# Mutations in an antibody Fv modelled against elongation factor Tu

The starting design was an antibody Fv set against a largely acidic surface of elongation factor Tu from a Gammaproteobacteria bacterium. All structures and binding outcomes here were predicted by computation; none came from an assay.

Target sequence: MSETEIRSLLQEFASATRTGDFFLDHGTDDFVFIRPSGNPLDAEGFSAMFQSGDLTVHDSELIALERLNFHANIAIAVFTMRGNFTYRGQHNSDTYVATAVLRNIEGEWRFALFQRSAGSTDLSIWKTLAD

Starting design: VH: EVQLQQSGAELVKPGASVKLSCTASGFSLTRRLMHWVKQRPEQGLEWIGRIYMVKPWIKYDPKFQGKATITADTSSNTAYLQLSSLTSEDTAVYYCARLRKRNYWGQGTTLTVSS VL: DIVLTQSQKFMSTSVGDRVSVTCKASQNVGVPAAWYQQKPGQSPKALIYSASMRASGVPDRFTGSGSGTDFTLTISNVQSEDLAEYFCQQDMGDMQTFGGGTKLEIK

Computed backbone of the complex, before any changes:
């Protein structure tokens, strides 16, 4: 039940990243997005990258949900995404691992934190978390 | 106790403008999206646009560019839909709504444009 | 522009039957699809979101399926209170689009 909901939210994120509204809809009031550089954004800052035209996401896909742990009203997800995007004229295509922390608020799972690691085009050296 | 309360029915003449309201109670709209949807009698639902109040950031369906103006007042927890240059095609029920999983719809406001 | 087509505007069925309402998108929308029920004189009510997730309080007899371009709302064991119009919706984050609706009549 809850795993299906979290997976569905991650799949929806992959589909909805084109406008950046996703975390305005699905984030907590204190939501933080941590970029590979370490520079944080709130939900408004994330959306502003799309509003300004600085970021265009051409294609995005949830590849795997590597780990999902539940602790009371908190879920911690580790997952692999593939992204194809342009940031300020730089084209990027990579596969990355991200961590999300979600809180259940009145029966709804909302993102409190989304941290994206730097991506790679070569995952052959990575260990799988499923083992 | 979560509610979206919309303003009452309107009867207006062609060429006029009207401003409809949608007030949230039981939660704050300040850091949330609000959508507006049109439904003509015996017809489907048409998305007009949405507003993120605190900035604000507004998005419209191109069909409603120039027809609709969405605004908000965060101090009164209220979103507004203004319709200009009214014609008989604007006769409809208008809903404010929170979409996706947190689905709340107002009761609808009936607008009648009659010559 | 994404257009959602519900090819059947009217459907008739009987209590206890199984009925499927279809919705076709003009291009691939992935999984962000929803289904709404609107009974006469009422506001729309969400049944399904994210193609297959049941909204809170929605009976198990309502199921959503499909992805990409083809989506289906299935009502098993139809009840007399299922008399309504059903709308699909896509939500790719940029714009929202609704299907034209399918009116379900219960005989």

Binder residues are labelled HC (heavy chain) or LC (light chain) and numbered sequentially along each chain; unlabelled residues are the target's. HC CDR1 and CDR2 covered the helical residues Asp21, Leu24, Asp25 and Glu44, while HC CDR3 reached Glu5, Glu12 and the strand at Glu108. The LC lay along the N-terminal helix and the loop at Thr19. Each mutant was built on, and compared with, the incumbent, the best design so far.

## 1. HC Leu33Tyr, LC Met53His

HC Leu33 in CDR1 rested against Asp21, Leu24 and Asp25, and LC Met53 in CDR2 against Thr4, Glu5 and Ser8. The mutant was predicted to weaken binding greatly. It could not be placed reliably, perhaps because rigid rings fitted poorly where aliphatic chains had lain.

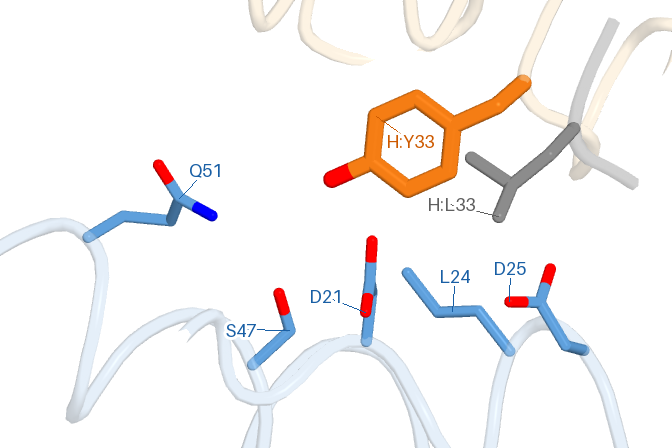
HC Leu33Tyr near Asp21, Leu24 and Asp25, with the old side chain gray, the new one orange and target residues blue. Throughout, dashed lines are the polar contacts of just the one model drawn; the text follows the consensus of the predictions, so the two can differ.

## 2. HC Tyr52Val, HC Arg100Lys

HC Tyr52 in CDR2 contacted Leu24 and hydrogen-bonded to Glu44; HC Arg100 in CDR3 formed a salt bridge with Glu12. A large reduction in affinity was expected, and no dependable pose emerged. Lysine preserved the charge, so valine's lack of a ring and hydroxyl was the likelier cause.

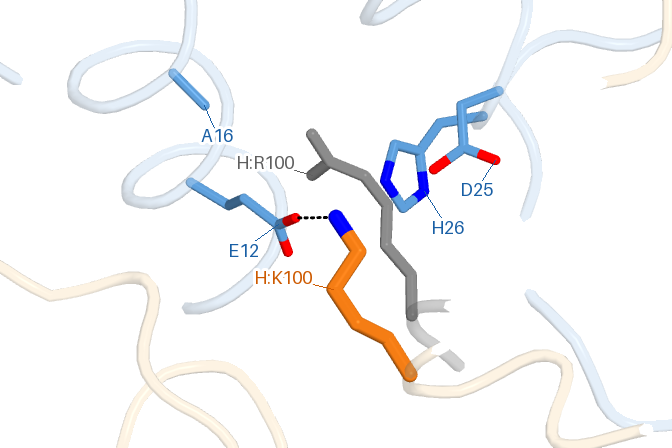
HC Arg100Lys with Glu12, Asp25 and His26.

## 3. HC Lys55Arg, LC Ser50His

HC Lys55 in CDR2 paired with Glu44, and LC Ser50 in CDR2 hydrogen-bonded to Ser8 and Glu12. These mutations were predicted to destabilize the complex severely. The binding mode became uncertain; histidine may have been too large for serine's place against the helix.

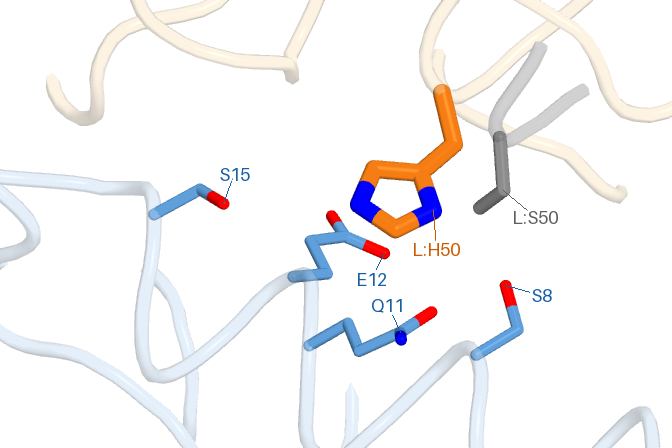
LC Ser50His beside Ser8 and Glu12.

## 4. HC Arg50His, HC Trp57Phe

In CDR2, HC Arg50 formed a salt bridge with Asp21, while HC Trp57 spanned Leu24, Glu44, Ser47, Ala48 and Gln51. Binding was predicted to weaken sharply. The pose was unresolved, plausibly because histidine offered little charge and phenylalanine less surface.

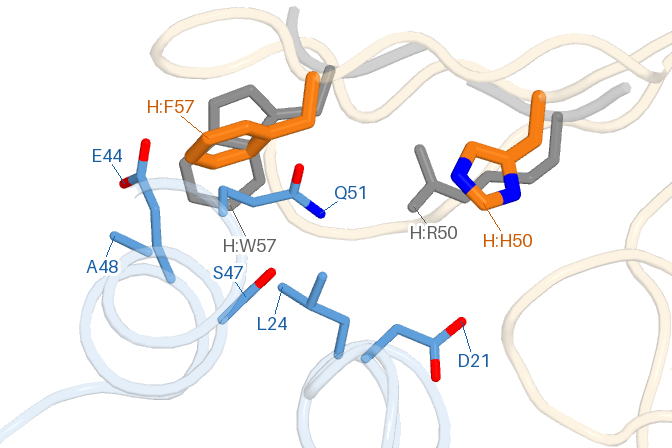
HC Trp57Phe and HC Arg50His around Asp21, Leu24, Glu44 and Gln51.

## 5. HC Tyr52Phe, HC Arg102Pro

HC Tyr52 donated a hydrogen bond to Glu44, and HC Arg102 in CDR3 bridged Glu106 and Glu108 close to Arg110. The pair was expected to reduce affinity. No trustworthy complex resulted. Phenylalanine lacked the hydroxyl, and proline may have distorted the loop.

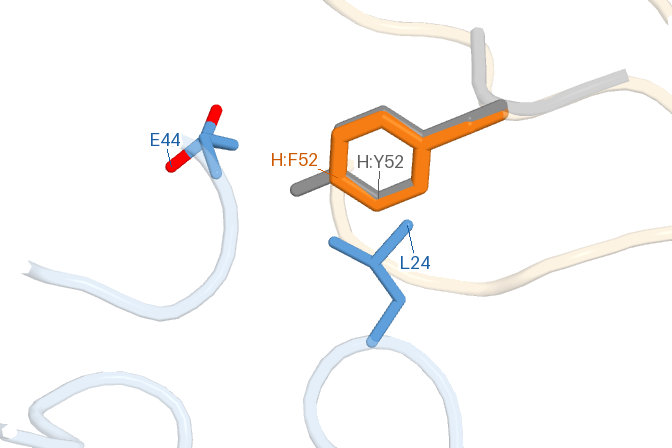
HC Tyr52Phe with Leu24 and Glu44.

## 6. HC Leu33Phe, HC Arg98His, LC Ser50Arg, LC Gly93Asp

HC Leu33 lay against Leu24 and its neighbours, and HC Arg98 in CDR3 near the like-charged Arg110. LC Ser50 bonded to Ser8 and Glu12, and the CDR3 backbone at LC Gly93 to Thr19. Predicted binding weakened drastically. Without a reliable pose, crowding at HC 33 or LC 50 remained only a plausible explanation.

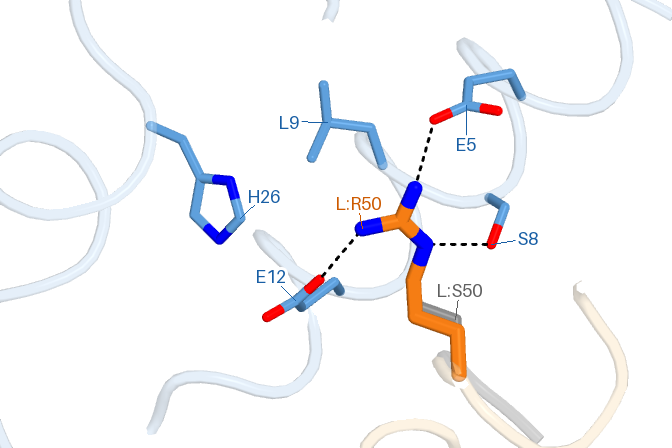
LC Ser50Arg near Glu5, Ser8 and Glu12.

## 7. HC Arg32Trp, HC Arg100His

HC Arg32 in CDR1 and HC Arg100 formed salt bridges with Asp29 and Glu12, respectively. The mutant was predicted to destabilize the complex. Its orientation was uncertain, and both charges may have been surrendered without compensating contacts.

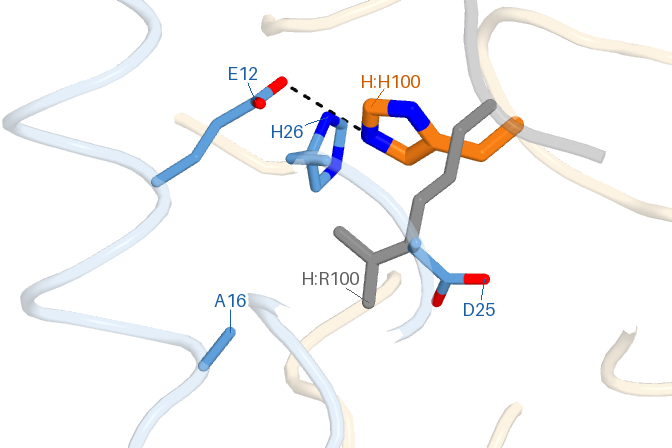
HC Arg100His with Glu12, Asp25 and His26.

## 8. HC Arg32Tyr, LC Asp91Arg

HC Arg32 paired with Asp29, while LC Asp91 in CDR3 sat near the similarly charged Glu12. The mutant was predicted to strengthen binding and became the incumbent. HC Tyr32 hydrogen-bonded to Arg110, and HC Arg31 switched from Glu44 to Asp29. LC Arg91 only grazed Glu12, which HC Arg100 left for the Asp25 backbone. Relief of acid–acid repulsion probably helped, although neither mutation was tested alone.

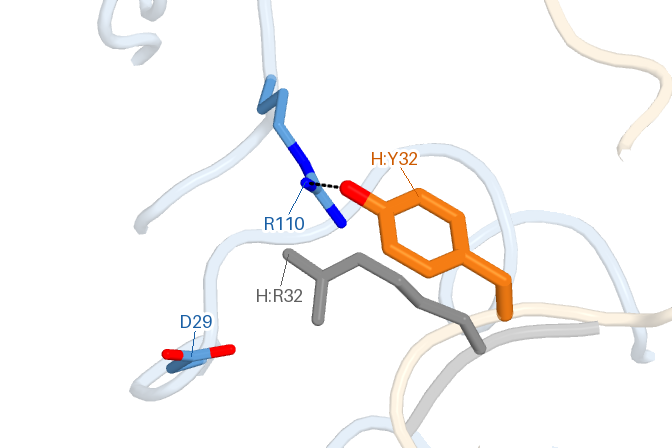
HC Arg32Tyr with Asp29 and Arg110.

## 9. HC Arg100Thr, HC Lys101Ser, HC Arg102Tyr, LC Met92Tyr

HC Arg100 now engaged Asp25 and Glu108 but lay near Arg110. HC Lys101 paired with Glu5, HC Arg102 contacted Glu106 and Glu108, and LC Met92 in CDR3 brushed Ser15, Ala16 and Arg18. Together the mutations were expected to enhance affinity, and all were carried forward.

The pose shifted. HC Thr100 settled against Asp25 and His26, and HC Ser101 skimmed Leu9. HC Tyr102 lay against Glu5 and Glu108, hydrogen-bonding to Glu5 and the Trp109 backbone, while LC Tyr92 leaned on Arg18. Close, neutral contacts apparently suited this region better than a cluster of positive charges.

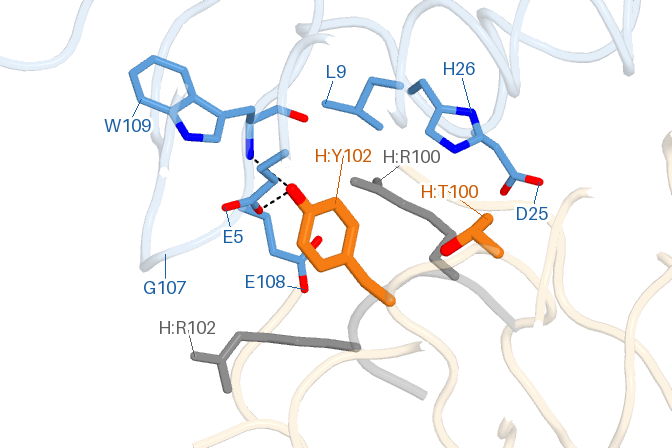
HC Arg102Tyr and HC Arg100Thr among Glu5, Asp25, His26, Glu108 and Trp109.

## 10. HC Arg31Gln, HC Lys55Gln

HC Arg31 in CDR1 paired with Asp29 and bonded through its backbone to Arg110; HC Lys55 paired with Glu44. The mutant was predicted to stabilize the complex and replaced the incumbent. HC Gln31 kept the Arg110 bond and added one to the Asp29 backbone, while HC Gln55 hydrogen-bonded to Glu44. Neutral amides may have served these sites at a lower desolvation cost.

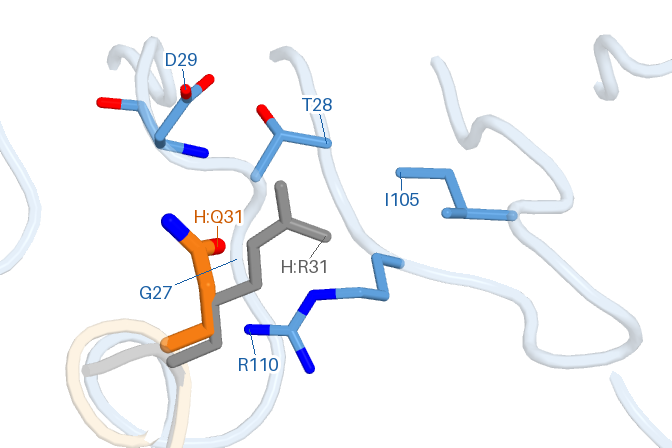
HC Arg31Gln with Asp29 and Arg110.

## 11. HC Gly26Asn, HC Gln31Asn, HC Tyr102Val, LC Tyr49Pro

HC Gly26 in CDR1 grazed Glu106, and framework LC Tyr49 grazed Glu5 and Ser8. HC Gln31 engaged Asp29 and Arg110, and HC Tyr102 engaged Glu5, Glu108 and Trp109. Affinity was expected to fall. HC Asn31 lost Asp29, HC Val102 retained only Glu108, and LC Pro49 made no lasting contact, suggesting that the shorter side chains lacked reach.

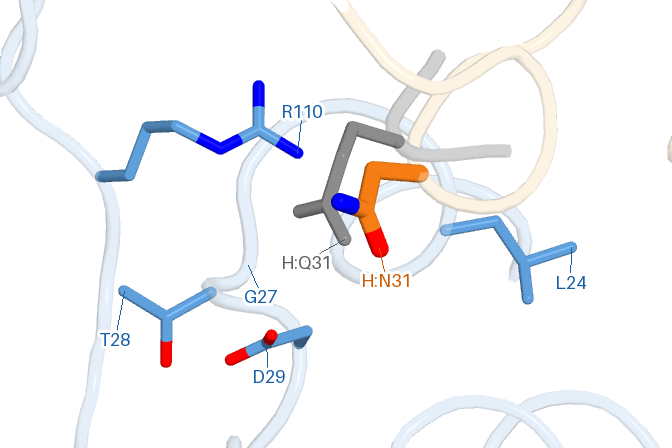
HC Gln31Asn with Asp29 and Arg110.

## 12. HC Trp57Leu, LC Gly30Asn

HC Trp57 covered Leu24, Glu44, Ser47 and Gln51; LC Gly30 in CDR1 had no consistent partner. The mutant was predicted to weaken binding substantially. HC Leu57 reached only Leu24, HC Gln55 lost its Glu44 hydrogen bond, and LC Asn30 merely brushed Ser15. The broad indole was probably needed to cover this patch.

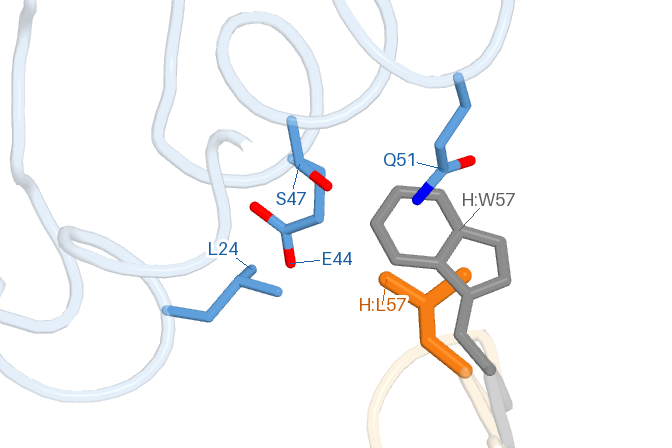
HC Trp57Leu with Leu24, Glu44, Ser47 and Gln51.

## 13. HC Gln55Tyr, LC Gly93Asp

HC Gln55 hydrogen-bonded to Glu44, and LC Gly93 lightly contacted Arg18 and Thr19. These mutations were predicted to destabilize the complex. Both new residues kept those contacts, leaving the loss largely unexplained, although LC Asp94 now approached the like-charged Asp21.

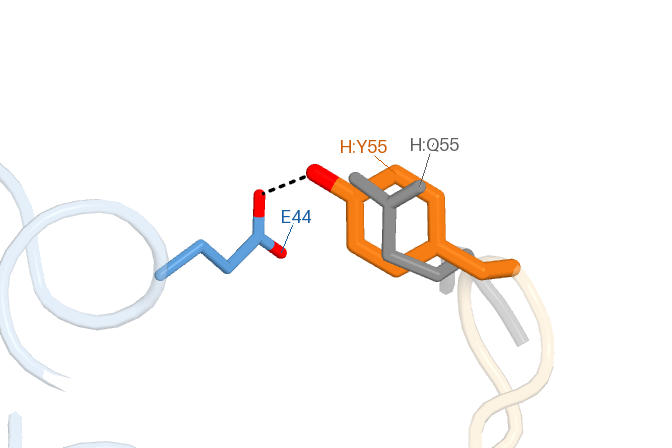
HC Gln55Tyr beside Glu44.

## 14. HC Val54Lys, LC Asp94Glu

HC Val54 in CDR2 skimmed Glu44, and LC Asp94 in CDR3 rested on Thr19. Predicted affinity was essentially unchanged, so the incumbent stayed. LC Glu94 kept Thr19. HC Lys54 formed a salt bridge with Asp29, possibly offset by HC Gln31 no longer packing there.

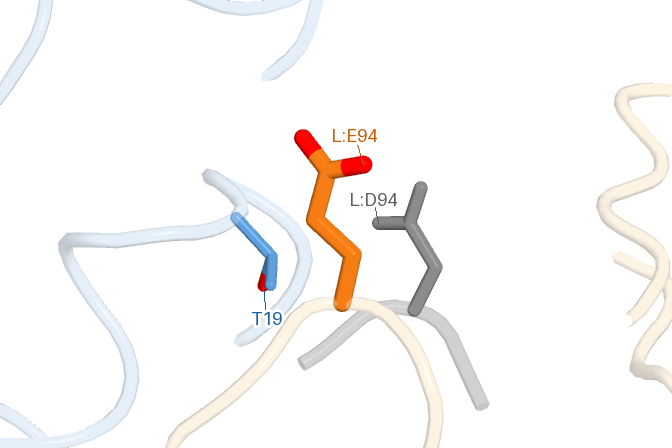
LC Asp94Glu beside Thr19.

## 15. HC Val54Lys, HC Gln55Tyr

HC Val54 bordered Glu44, to which HC Gln55 hydrogen-bonded. The combination was expected to reduce affinity. HC Lys54 paired with Glu44, but HC Tyr55 made no hydrogen bond there, and HC Trp57 lost Ser47 and Gln51. With mutants 13 and 14, this pointed to the tyrosine as the likelier liability.

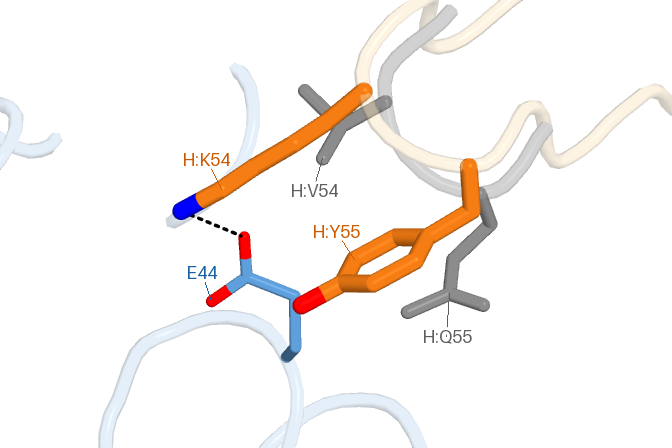
HC Gln55Tyr and HC Val54Lys around Glu44.

## 16. HC Tyr32Asn, HC Tyr52His, LC Val31Lys, LC Asp94Glu

HC Tyr32 bonded to Glu108 and Arg110, and HC Tyr52 to Glu44. LC Val31 in CDR1 grazed Ser15, and LC Asp94 contacted Thr19. Binding was predicted to weaken considerably. HC Asn32 kept only Arg110 and HC His52 only Leu24, while HC Gln55 also released Glu44. The new LC residues made only glancing contacts. Both tyrosines' reach was probably missed.

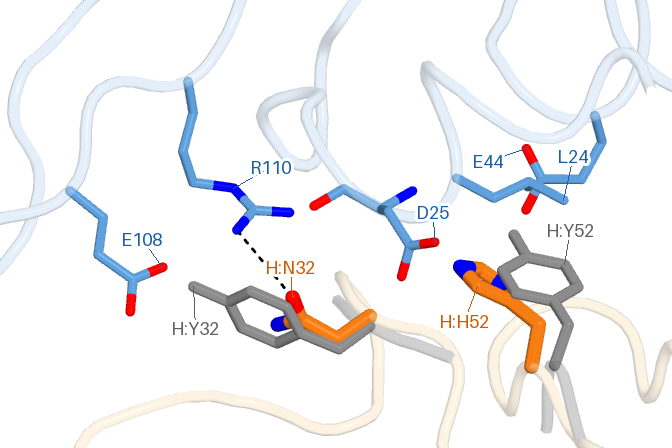
HC Tyr32Asn and HC Tyr52His with Leu24, Glu44, Glu108 and Arg110.

## 17. HC Leu33Phe, LC Asp94Glu

HC Leu33 fitted against Asp21, Leu24 and Asp25, with a backbone hydrogen bond to Asp25; LC Asp94 lay on Thr19. The mutant was predicted to destabilize the complex strongly. No credible pose was found. Since LC Glu94 was tolerated in mutant 14, phenylalanine's bulk was the probable cause.

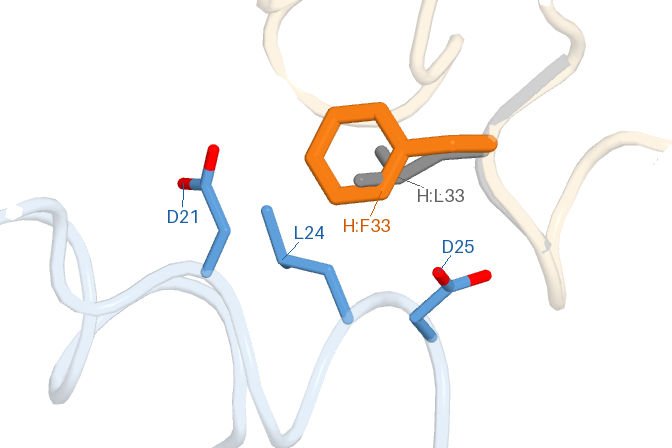
HC Leu33Phe, overlaid on the incumbent's pose, with Asp21, Leu24 and Asp25.

## Final design and the target's preferences

Mutant 10 was the best overall, retaining the mutations from mutants 8 and 9. It had a confidently modelled interface and was predicted to bind far more strongly than the starting design.

Final design: VH: EVQLQQSGAELVKPGASVKLSCTASGFSLTQYLMHWVKQRPEQGLEWIGRIYMVQPWIKYDPKFQGKATITADTSSNTAYLQLSSLTSEDTAVYYCARLTSYNYWGQGTTLTVSS VL: DIVLTQSQKFMSTSVGDRVSVTCKASQNVGVPAAWYQQKPGQSPKALIYSASMRASGVPDRFTGSGSGTDFTLTISNVQSEDLAEYFCQQRYGDMQTFGGGTKLEIK

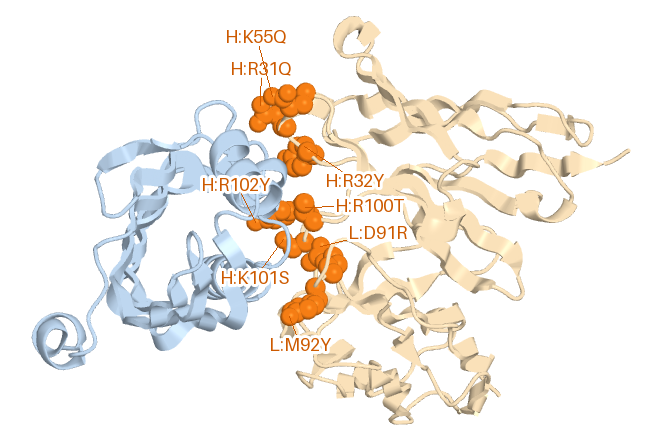
The final complex, with the target pale blue, the binder pale orange and side chains differing from the start as orange spheres.

The predictions favored a core around Leu24, with compact leucine at HC 33, broad tryptophan at HC 57, and tyrosine at HC 52 reaching Glu44. They favored tyrosines at HC 32 and HC 102 along the Glu108–Arg110 strand and at LC 92 against Arg18. Glutamines suited HC 31 and HC 55, as did small hydroxyl-bearing residues at HC 100, HC 101 and LC 50.

Despite the acidic surface, positive charge was favored only selectively: in the final model, HC Arg50 and HC Lys59 paired with Asp21, HC Arg98 with Glu108, and LC Arg91 with Glu12. The predictions argued against aromatics at HC 33, bulk at LC 50, smaller residues at HC 52 or HC 57, tyrosine at HC 55, and an acid facing Glu12. Because mutations were always combined, each individual preference remained an inference.